Minibinder against the ferric uptake regulation protein: mutation notes

The target is the ferric uptake regulation protein from Gammaproteobacteria (the sequence may be one domain of it).

Target sequence: MTETELLIKKVGLKVTSARVKILTMLEFANPRHLSAEDIYKQLLDEGETLGLATVYRVLNQFADTGLVTRHNFEGNSAIFERASGHHDHLICQSCGKIIEFNDPVIDTRLEEIAKEYHLKLTTKDLALFGKCQCEDHNSSNDN

Starting minibinder, 67 residues: GQLDRAETYAEIRAMFEAVKKRNGGYLTLQDFYDVLVRFYALHPNLDEEDKDMADQVLDQVFAEVRQ

Predicted structure:
């Protein structure tokens, strides 16, 4: 049993070829964010006969179980990525670029805030929106 | 399956037609997704054969009504 198959079984979903292929695509996607249409088109190119409705159904099940994160960014159809659990997003409202980041100082401070209100932090969903000040992202270093 | 195809087609078509009329004759991919979610919320516990048939009908009707 592959690692992908074990992940699907662990969250209580039946292991099917469709689920394995879709989760695998998301694990190796570059760019990391895919729409359901992107996934559907790639499956067709690989000779699969899955319909768009099936692709959405699988993606929704993955999102409901935490294997996948669904994003509804401004002006776009829903996009999906493999849940990694510990990265945040910075979205450029000018060009739509999605920048992934992970900053332990921010994570630590959020845990301290939760403790101040007597909560143990279990999940985080942080998305920051801005406008880029460069016309060409290759000419600047965002770090 | 247990789900009647003709009744499923009629139900799904009515859902898409209502959304299209509300939008002024237009369907988006978000509308497709919203109909899909609503259909499966109304029909919990379908077996895999019925789900496969319903998926086929959803795809078929969306293509037909969107034109």
């Amino acid at each position: 049993m592959t690692e992908t198959e074990l992940l699907i079984k662990k969250v209580g979903l039946k292991v099917t070829s469709a689920r394995v292929k879709i989760l695998t695509m998301l694990e190796f996607a570059n760019p990391r964010h895919l729409s359901a249409e992107d996934i559907y088109k790639q499956l067709l190119d690989e000779g699969e006969t899955l319909g768009l409705a099936t692709v959405y159904r699988v993606l929704n099940q993955f999102a409901d179980t935490g294997l996948v994160t669904r994003h509804n960014f401004e002006g776009n159809s829903a996009i999906f990525e493999r849940a990694s659990g510990h990265h945040d997003h910075l979205i450029c409202q000018s060009c739509g670029k999605i920048i992934e980041f992970n900053d332990p100082v921010i994570d630590t401070r959020l845990e301290e805030i939760a403790k101040e209100y007597h909560l143990k932090l279990t999940t985080k969903d942080l998305a920051l929106f801005g406008k880029c000040q460069c016309e060409d992202h290759n000419s600047s270093n965002d770090n | 399956g247990q789900l009647d195809r003709a009744e499923t087609y009629a139900e799904i078509r009515a859902m898409f037609e209502a959304v299209k009329k509300r939008n002024g004759g237009y369907l988006t991919l978000q509308d497709f997704y919203d109909v899909l979610v609503r259909f499966y919320a109304l029909h919990p516990n379908l077996d895999e054969e019925d789900k496969d048939m319903a998926d086929q009908v959803l795809d078929q009707v969306f293509a037909e009504v969107r034109q």

Every structure here is a computed model, and every effect on binding comes from a computed interface score; nothing has been measured at the bench.

Round 1 tests F32I on the starting design, which is the first incumbent. Phe32 sits on the binder's helix 2, where its ring rests against Leu52, Ala53 and Tyr56 of the target. Isoleucine is also hydrophobic, but it is smaller and has no ring. The mutation underperforms in silico by a plain margin, so Phe32 stays. The model finds no placement of the variant that can be trusted, so no new contacts can be read for Ile32. A likely reason is that the smaller side chain fills less of the space that the aromatic ring covers against these three target residues.

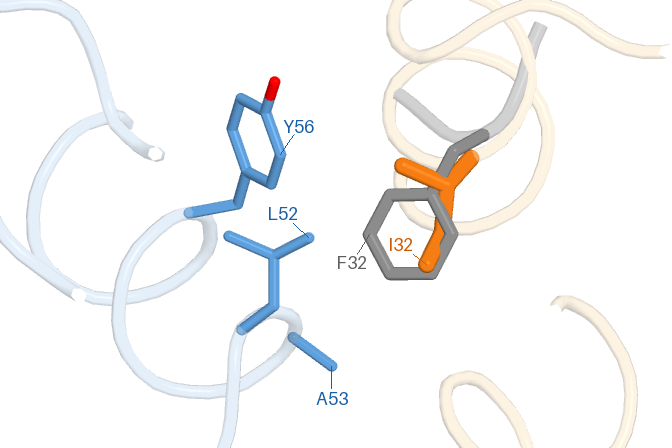
F32I on the binder, with the old side chain in gray, the new one in orange and target residues Leu52, Ala53 and Tyr56 in blue; the variant is laid onto the earlier design's pose. Each close-up shows one of several predicted models, with close polar atoms joined by dashes; only those that persist from model to model count as bonds in the text.

Round 2 moves to helix 3 of the binder with D55E. In the incumbent, Asp55 packs against the target's Ala53 and Thr54 and forms a salt bridge with the target's Arg57. Glutamate keeps the negative charge and makes the side chain one carbon longer. The calculation disfavors the change, clearly though not drastically, and the incumbent is unchanged. The variant's predicted position is too uncertain to show what Glu55 touches. Since the charge is the same in both, the extra length is the likelier problem: a spot this close to Ala53 and Thr54 may have room only for the shorter acid.

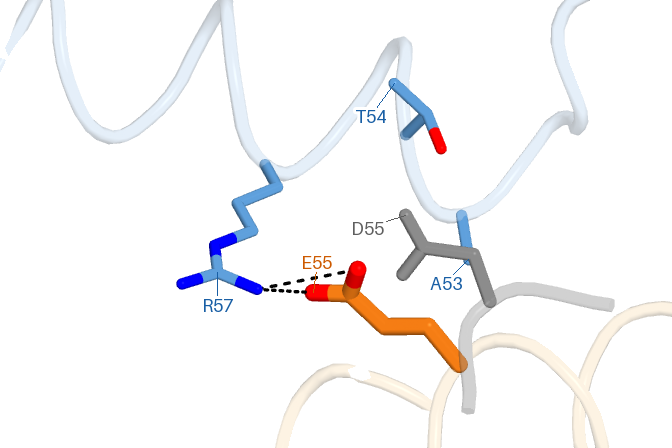
D55E on the binder, shown with target residues Ala53, Thr54 and Arg57.

Round 3 tries D59N, one helical turn further along helix 3. Asp59 packs on the target's Gly51, Leu52 and Ala53, and its side chain hydrogen-bonds to the backbone of Leu52 and Ala53. Asparagine is almost the same size and can still hydrogen-bond, but it is neutral. It proves a poorer predicted binder than the incumbent, by a plain margin, and Asp59 is kept. Contacts for Asn59 cannot be read, because the modelled complex is not well defined. With size nearly constant, the missing negative charge is the most probable cause; a charged group often makes a stronger hydrogen bond to backbone than a neutral one.

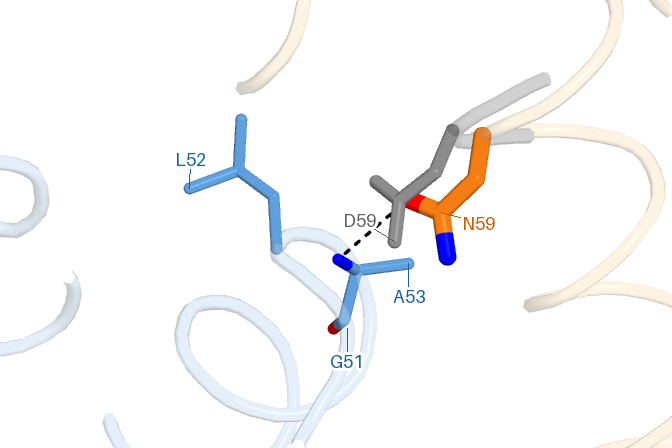
D59N on the binder, shown with target residues Gly51, Leu52 and Ala53.

Round 4 returns to position 32 on helix 2 with F32R. The residue being replaced is still the Phe32 that lies on the target's Leu52, Ala53 and Tyr56. Arginine is long and flexible, and it brings a positive charge to a mostly nonpolar contact. By the score the variant is far inferior, and the incumbent stands. Again there is no dependable position for the new side chain. The likely explanation is that burying a charge against Leu52 and Ala53 is costly, with nothing seen in the contacts to pay for it. The loss is larger than with isoleucine at the same position, which at least stays hydrophobic.

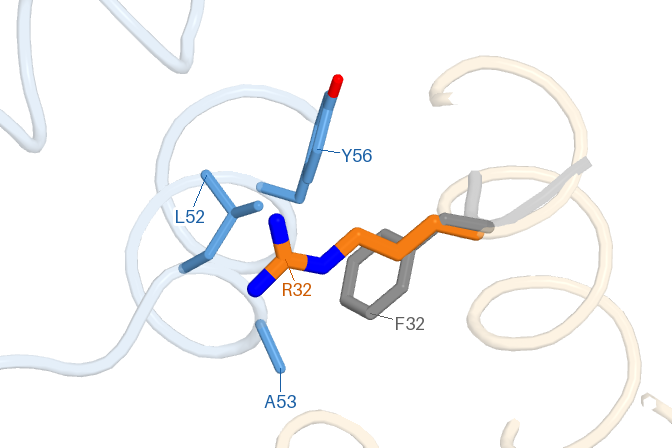
F32R on the binder, shown with target residues Leu52, Ala53 and Tyr56; the variant is laid onto the earlier design's pose.

Round 5 tests L36A, one turn along helix 2 from Phe32. Leu36 packs on the target's Ala53. Alanine is nonpolar too, but it keeps only a single carbon of the side chain. In silico the shortened version underperforms the incumbent, again by a plain margin, and Leu36 remains. The model does not settle on a reliable arrangement, so whether Ala36 still reaches Ala53 is unknown. Lost hydrophobic bulk is the simplest inference, since polarity hardly changes.

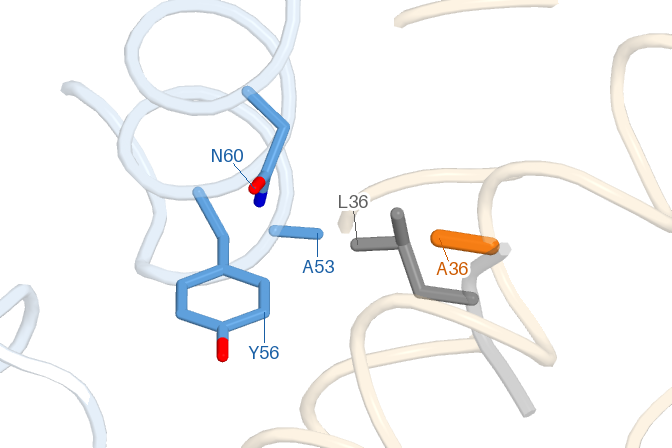
L36A on the binder, shown with target residues Ala53, Tyr56 and Asn60.

Round 6 tests E48I, near the start of helix 3. In this incumbent Glu48 is at the margin of the interface, with only a slight contact to the target's Arg57. Isoleucine removes the negative charge and puts a branched hydrophobic side chain in its place. The calculation disfavors it, plainly, and Glu48 is retained. No contacts for Ile48 can be given, as the predicted pose is unreliable. One possible reason is the lost charge: an acid near a positively charged arginine can help even when the two barely meet.

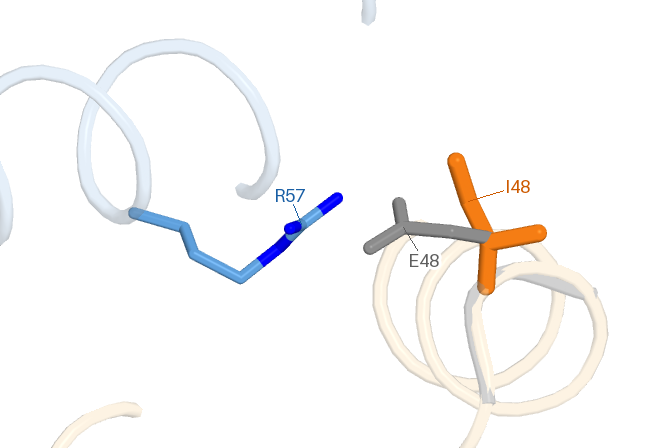
E48I on the binder, shown with target residue Arg57; the variant is laid onto the earlier design's pose.

Round 7 tries D52L on helix 3. Asp52 forms a salt bridge with the target's Arg57, which Asp55 of the binder also engages. Leucine cannot form that bridge. Even so, D52L is a far better predicted binder than the starting design, and it becomes the new incumbent. In the new model Leu52 makes only light contact with the target's Thr54 and Arg57. These contacts do not explain so large a gain. It may be that a charged side chain here costs more to bury than its bridge returns, but that is a guess. The round does show that a visible salt bridge is no guarantee that a residue is the best choice.

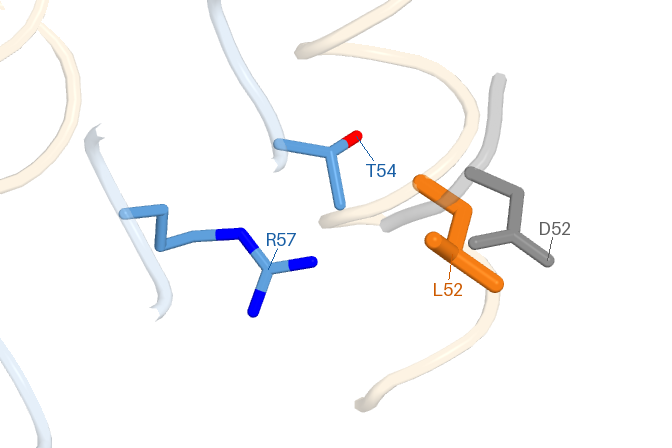
D52L on the binder, shown with target residues Thr54 and Arg57.

Round 8 builds on D52L and tests Y33R on helix 2. Tyr33 of the binder packs on the target's Tyr56. Arginine could also lie against that ring, and it offers more hydrogen-bonding groups along with a positive charge. The variant is far inferior by the score, and the incumbent keeps Tyr33. Here the new contacts are visible: Arg33 still packs on Tyr56 and adds packing and a hydrogen bond to the target's Ser77. The whole pose shifts, however. The binder's Leu29 now meets Tyr40 and Lys41 of the target, and Asp59 hydrogen-bonds to the backbone of Thr54, while the binder's Tyr40 and Lys51 both lose their contact with Arg57. The likely reading is that the local gain at Ser77 does not make up for what the shift gives away around Arg57.

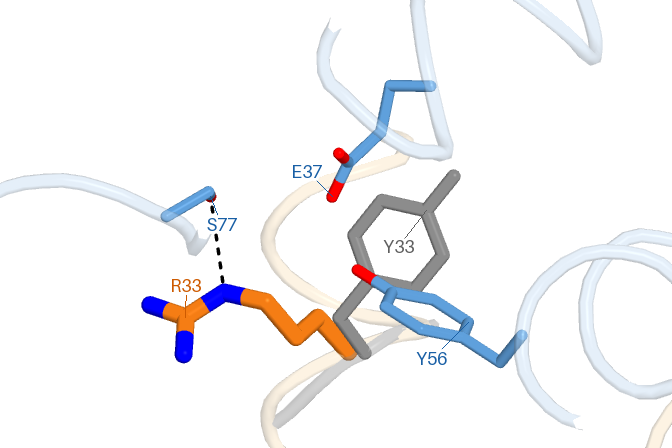
Y33R on the binder, shown with target residues Glu37, Tyr56 and Ser77; the old binder is laid onto the new pose.

Round 9 tests Y40I at the far end of helix 2. The binder's Tyr40 packs on the target's Arg57. Isoleucine keeps some hydrophobic bulk but loses the ring and its hydroxyl group. The mutation underperforms in silico by a wide margin, so Tyr40 stays. What Ile40 would touch is not clear, because the model gives no firm pose. A plausible cause is the loss of the aromatic face, which can sit favorably against a positively charged arginine in a way that isoleucine cannot.

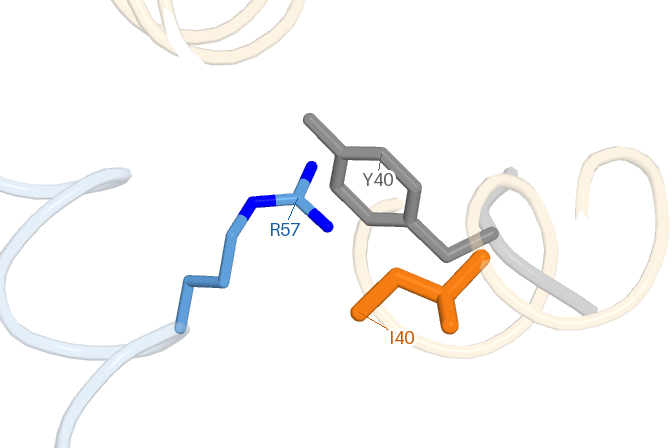
Y40I on the binder, shown with target residue Arg57.

Round 10 tests K51M on helix 3, next to the leucine now at position 52. Lys51 packs on the target's Arg57, but both side chains are positively charged and they sit close together. Methionine is similarly long and flexible, and it is neutral. The calculation favors the change by a plain margin, so K51M joins D52L in the incumbent. Met51 still packs on Arg57. The contact survives and the repulsion between like charges is gone, which is the probable source of the gain.

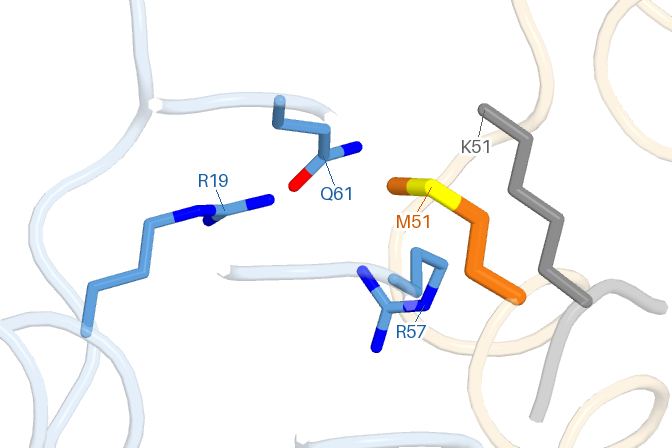
K51M on the binder, shown with target residues Arg19, Arg57 and Gln61.

Round 11 comes back to position 59 with D59Y. In the current incumbent Asp59 packs on the target's Ala53, and its side chain hydrogen-bonds to that residue's backbone. Tyrosine is much larger and neutral, though its hydroxyl group can still hydrogen-bond. It is a far poorer predicted binder, and Asp59 is kept. The variant has no pose firm enough to list contacts from. The loss of charge, already suspected with asparagine, probably counts here too, and the added bulk may explain why the drop is larger.

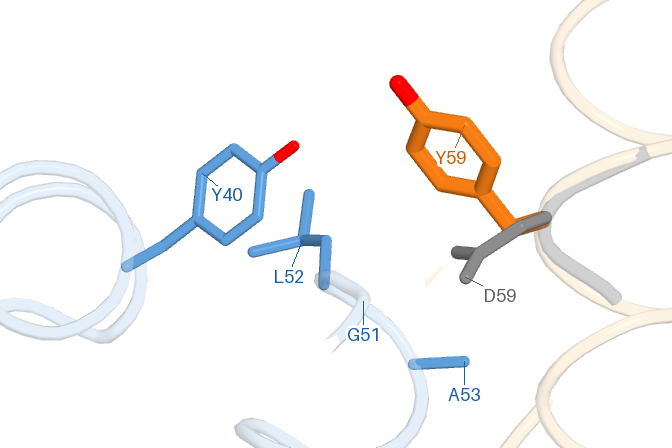
D59Y on the binder, shown with target residues Tyr40, Gly51, Leu52 and Ala53; the variant is laid onto the earlier design's pose.

Round 12 tests L52M, a second hydrophobic choice at the position that began as aspartate. Leu52 of the binder lightly touches the target's Thr54 and Arg57. Methionine is just as nonpolar, but straighter and more flexible. The score puts the two roughly level, and the incumbent keeps Leu52. Met52 has only a light contact with Arg57, and Leu36 of the binder no longer packs on that arginine. Both side chains are neutral and hydrophobic with little hold on the target, so a near tie is unsurprising.

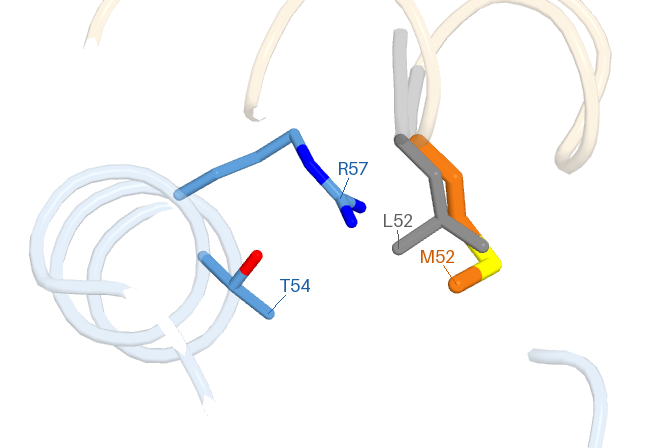
L52M on the binder, shown with target residues Thr54 and Arg57.

Round 13 tests E48L. In the present incumbent Glu48 has a fuller role than in the starting model: it packs on the target's Lys14 and forms a salt bridge with the target's Arg19. Leucine is of comparable size but has no charge. By the score it is far inferior, and Glu48 remains. Leu48 holds no lasting contact with the target. The loss of the acid facing two basic residues is the likely reason.

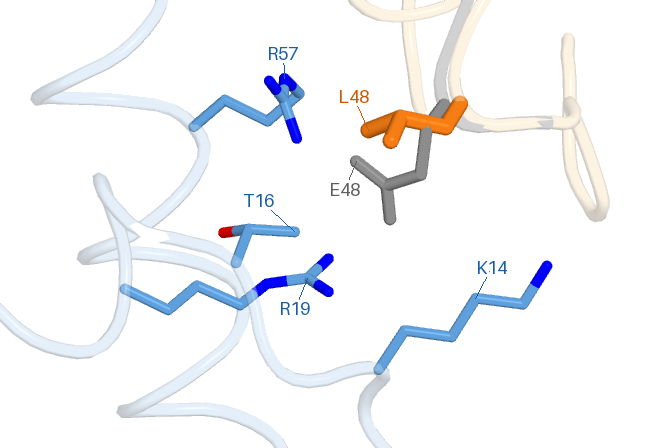
E48L on the binder, shown with target residues Lys14, Thr16, Arg19 and Arg57.

Round 14 asks whether a polar ring can do the same job, with E48H. The residue replaced is the same Glu48, packed on the target's Lys14 and bridged to Arg19. Histidine can hydrogen-bond, but it is either neutral or positively charged. The calculation disfavors it strongly, and the incumbent does not change. His48 just grazes the target's Lys14 and Thr16, and the bridge to Arg19 is gone. Polarity alone does not seem to replace a negative charge here.

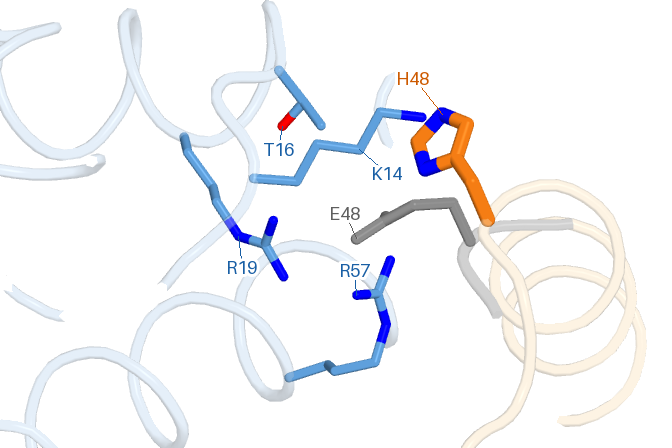
E48H on the binder, shown with target residues Lys14, Thr16, Arg19 and Arg57.

Round 15 tests M51S on helix 3. Met51 packs on the target's Arg57. Serine is neutral as well, but much shorter and more polar. The outcome is about even with the incumbent, which keeps Met51. Ser51 still packs on Arg57, and Glu48 of the binder gains a salt bridge with the same arginine. Against that, Tyr33 loses its packing and hydrogen bond to the target's Arg70, and Leu36 loses its contact with Arg57. These gains and losses may roughly cancel. The result also fits the idea that being free of positive charge matters more at position 51 than the exact side chain.

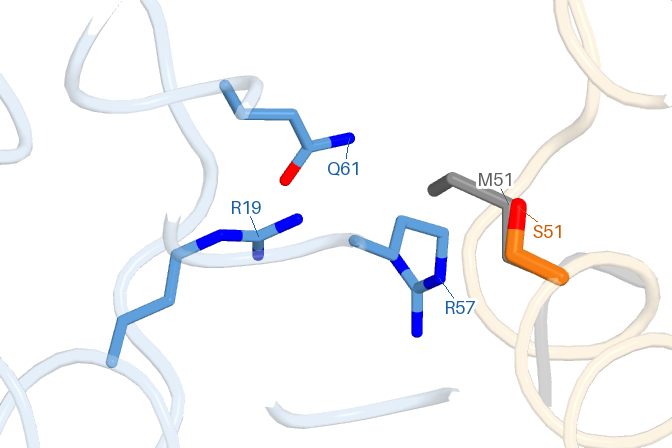
M51S on the binder, shown with target residues Arg19, Arg57 and Gln61.

Round 16 tests E48K, which reverses the charge at position 48. Glu48 still packs on the target's Lys14 and pairs with Arg19. Lysine is long enough to reach the same area, but carries a positive charge. It underperforms in silico by a wide margin, and Glu48 stays in the incumbent. No trustworthy pose emerges for Lys48. Repulsion from Lys14 and Arg19 is the natural inference.

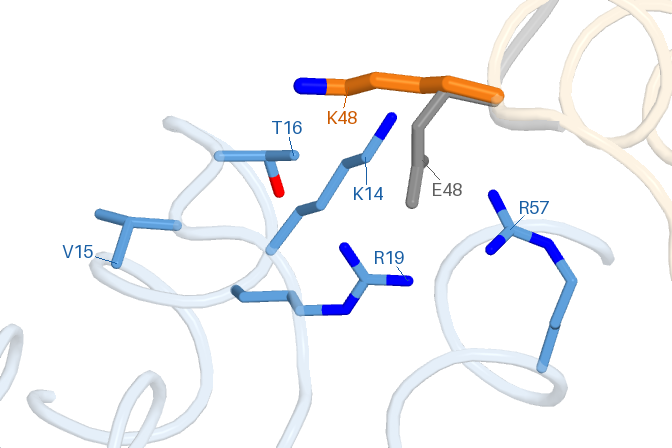
E48K on the binder, shown with target residues Lys14, Val15, Thr16, Arg19 and Arg57; the variant is laid onto the earlier design's pose.

Round 17 tests V37E on helix 2, beside Leu36. Val37 is a small hydrophobic residue that only brushes the target's Asn60. Glutamate is longer and negatively charged. The variant is a better predicted binder by a plain margin, and V37E enters the incumbent alongside D52L and K51M. Glu37 of the binder hydrogen-bonds to the target's Tyr56 and Asn60, packs on Tyr56 and forms a salt bridge with Arg70. Its neighbors adjust: Tyr33 gives up hydrogen bonds to Asn60 and Arg70 but gains packing on the target's Glu37 and Leu52 and a hydrogen bond to that Glu37, while Phe32 no longer packs on Tyr56. The likely benefit is an acid placed within reach of a basic residue and polar partners that valine could not use.

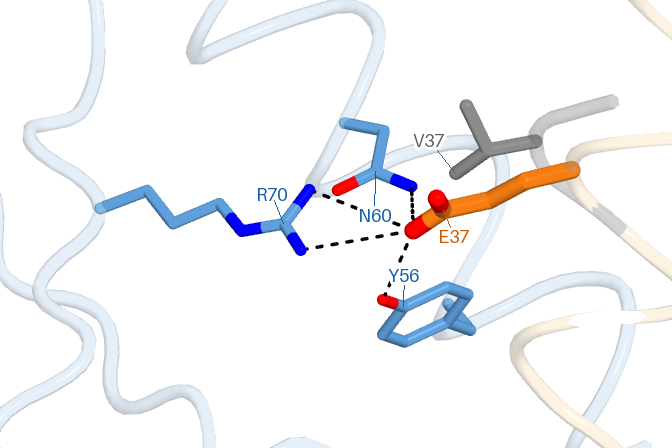
V37E on the binder, shown with target residues Tyr56, Asn60 and Arg70.

Round 18 tests D55W on helix 3. Asp55 now packs on the target's Ala53, Thr54 and Arg57, hydrogen-bonds to Thr54 and bridges to Arg57. Tryptophan is the largest side chain and carries no charge. The score places it far below the incumbent, and Asp55 is kept. The model offers no dependable view of Trp55. Excess size probably hurts, as may have been true of glutamate, and here the charge that pairs with Arg57 is lost as well.

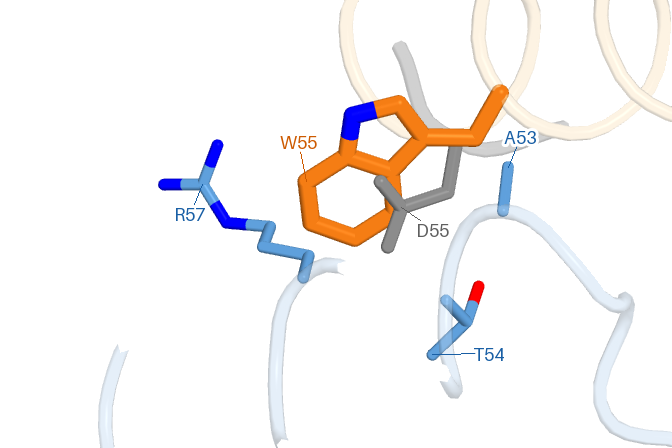
D55W on the binder, shown with target residues Ala53, Thr54 and Arg57.

Round 19 tests D59L on helix 3. Asp59 packs on the target's Ala53 and hydrogen-bonds to its backbone. Leucine is hydrophobic and can do only the first of these. It is strongly disfavored by the calculation, and the incumbent keeps Asp59. Leu59 packs on the target's Gly51 and Ala53, the binder's Leu36 gains packing on Arg57, and Glu48 gains a salt bridge with Arg57, while Leu58 loses its contact with Ala53. Packing is therefore still present, and the lost acid with its hydrogen bond is the likelier cause of the drop.

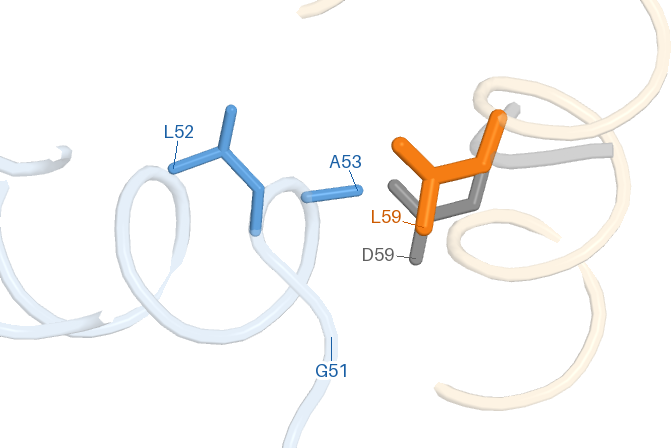
D59L on the binder, shown with target residues Gly51, Leu52 and Ala53.

The best design overall is the incumbent after V37E, which carries V37E + K51M + D52L and is a far better predicted binder than the starting design.

Best design sequence: GQLDRAETYAEIRAMFEAVKKRNGGYLTLQDFYDVLERFYALHPNLDEEDMLMADQVLDQVFAEVRQ

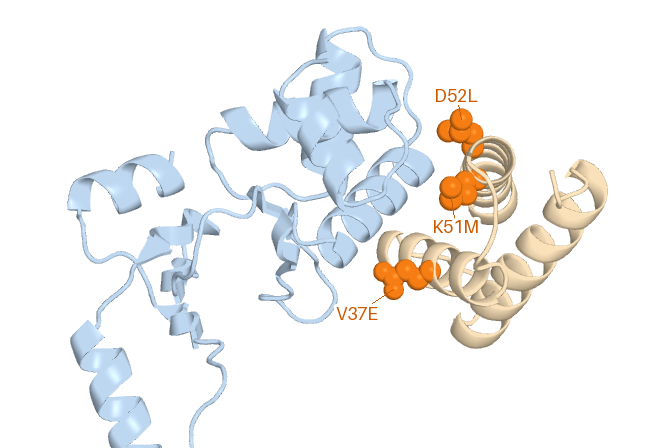
The whole final complex, with the target in pale blue, the binder in pale orange and the side chains that differ from the start as orange spheres.

What this target wants from a binder, as far as the predictions go, is a hydrophobic center ringed by well-placed acids. The center rests on the target's Leu52, Ala53 and Tyr56. The predictions favor a large aromatic at binder position 32 and a leucine at 36, and they disfavor trimming either one or putting a charge at 32. Tyrosine is favored at 33 and at 40, next to Tyr56 and Arg57 respectively, though each was tested against only one alternative.

Much of the surrounding surface is basic, and acids suit it when they fit. Glutamate at 48, near Lys14 and Arg19, outscores isoleucine, leucine, histidine and lysine. Glutamate at 37 reaches Arg70, Tyr56 and Asn60, and is favored over valine. Aspartate at 55 pairs with Arg57 and is preferred to both a longer acid and a bulky ring. Aspartate at 59 bonds to the backbone at Ala53, and neither a neutral look-alike nor a larger side chain replaces it.

An acid is not favored everywhere, however. At 52, leucine or methionine does better than the aspartate that bridged to Arg57, for reasons the contacts leave open. At 51, a neutral side chain is favored over lysine, with methionine and serine about equal. The main things to avoid are positive charge facing Arg57, Lys14 or Arg19, oversized side chains at 55 and 59, and the assumption that one more visible contact means a better predicted binder.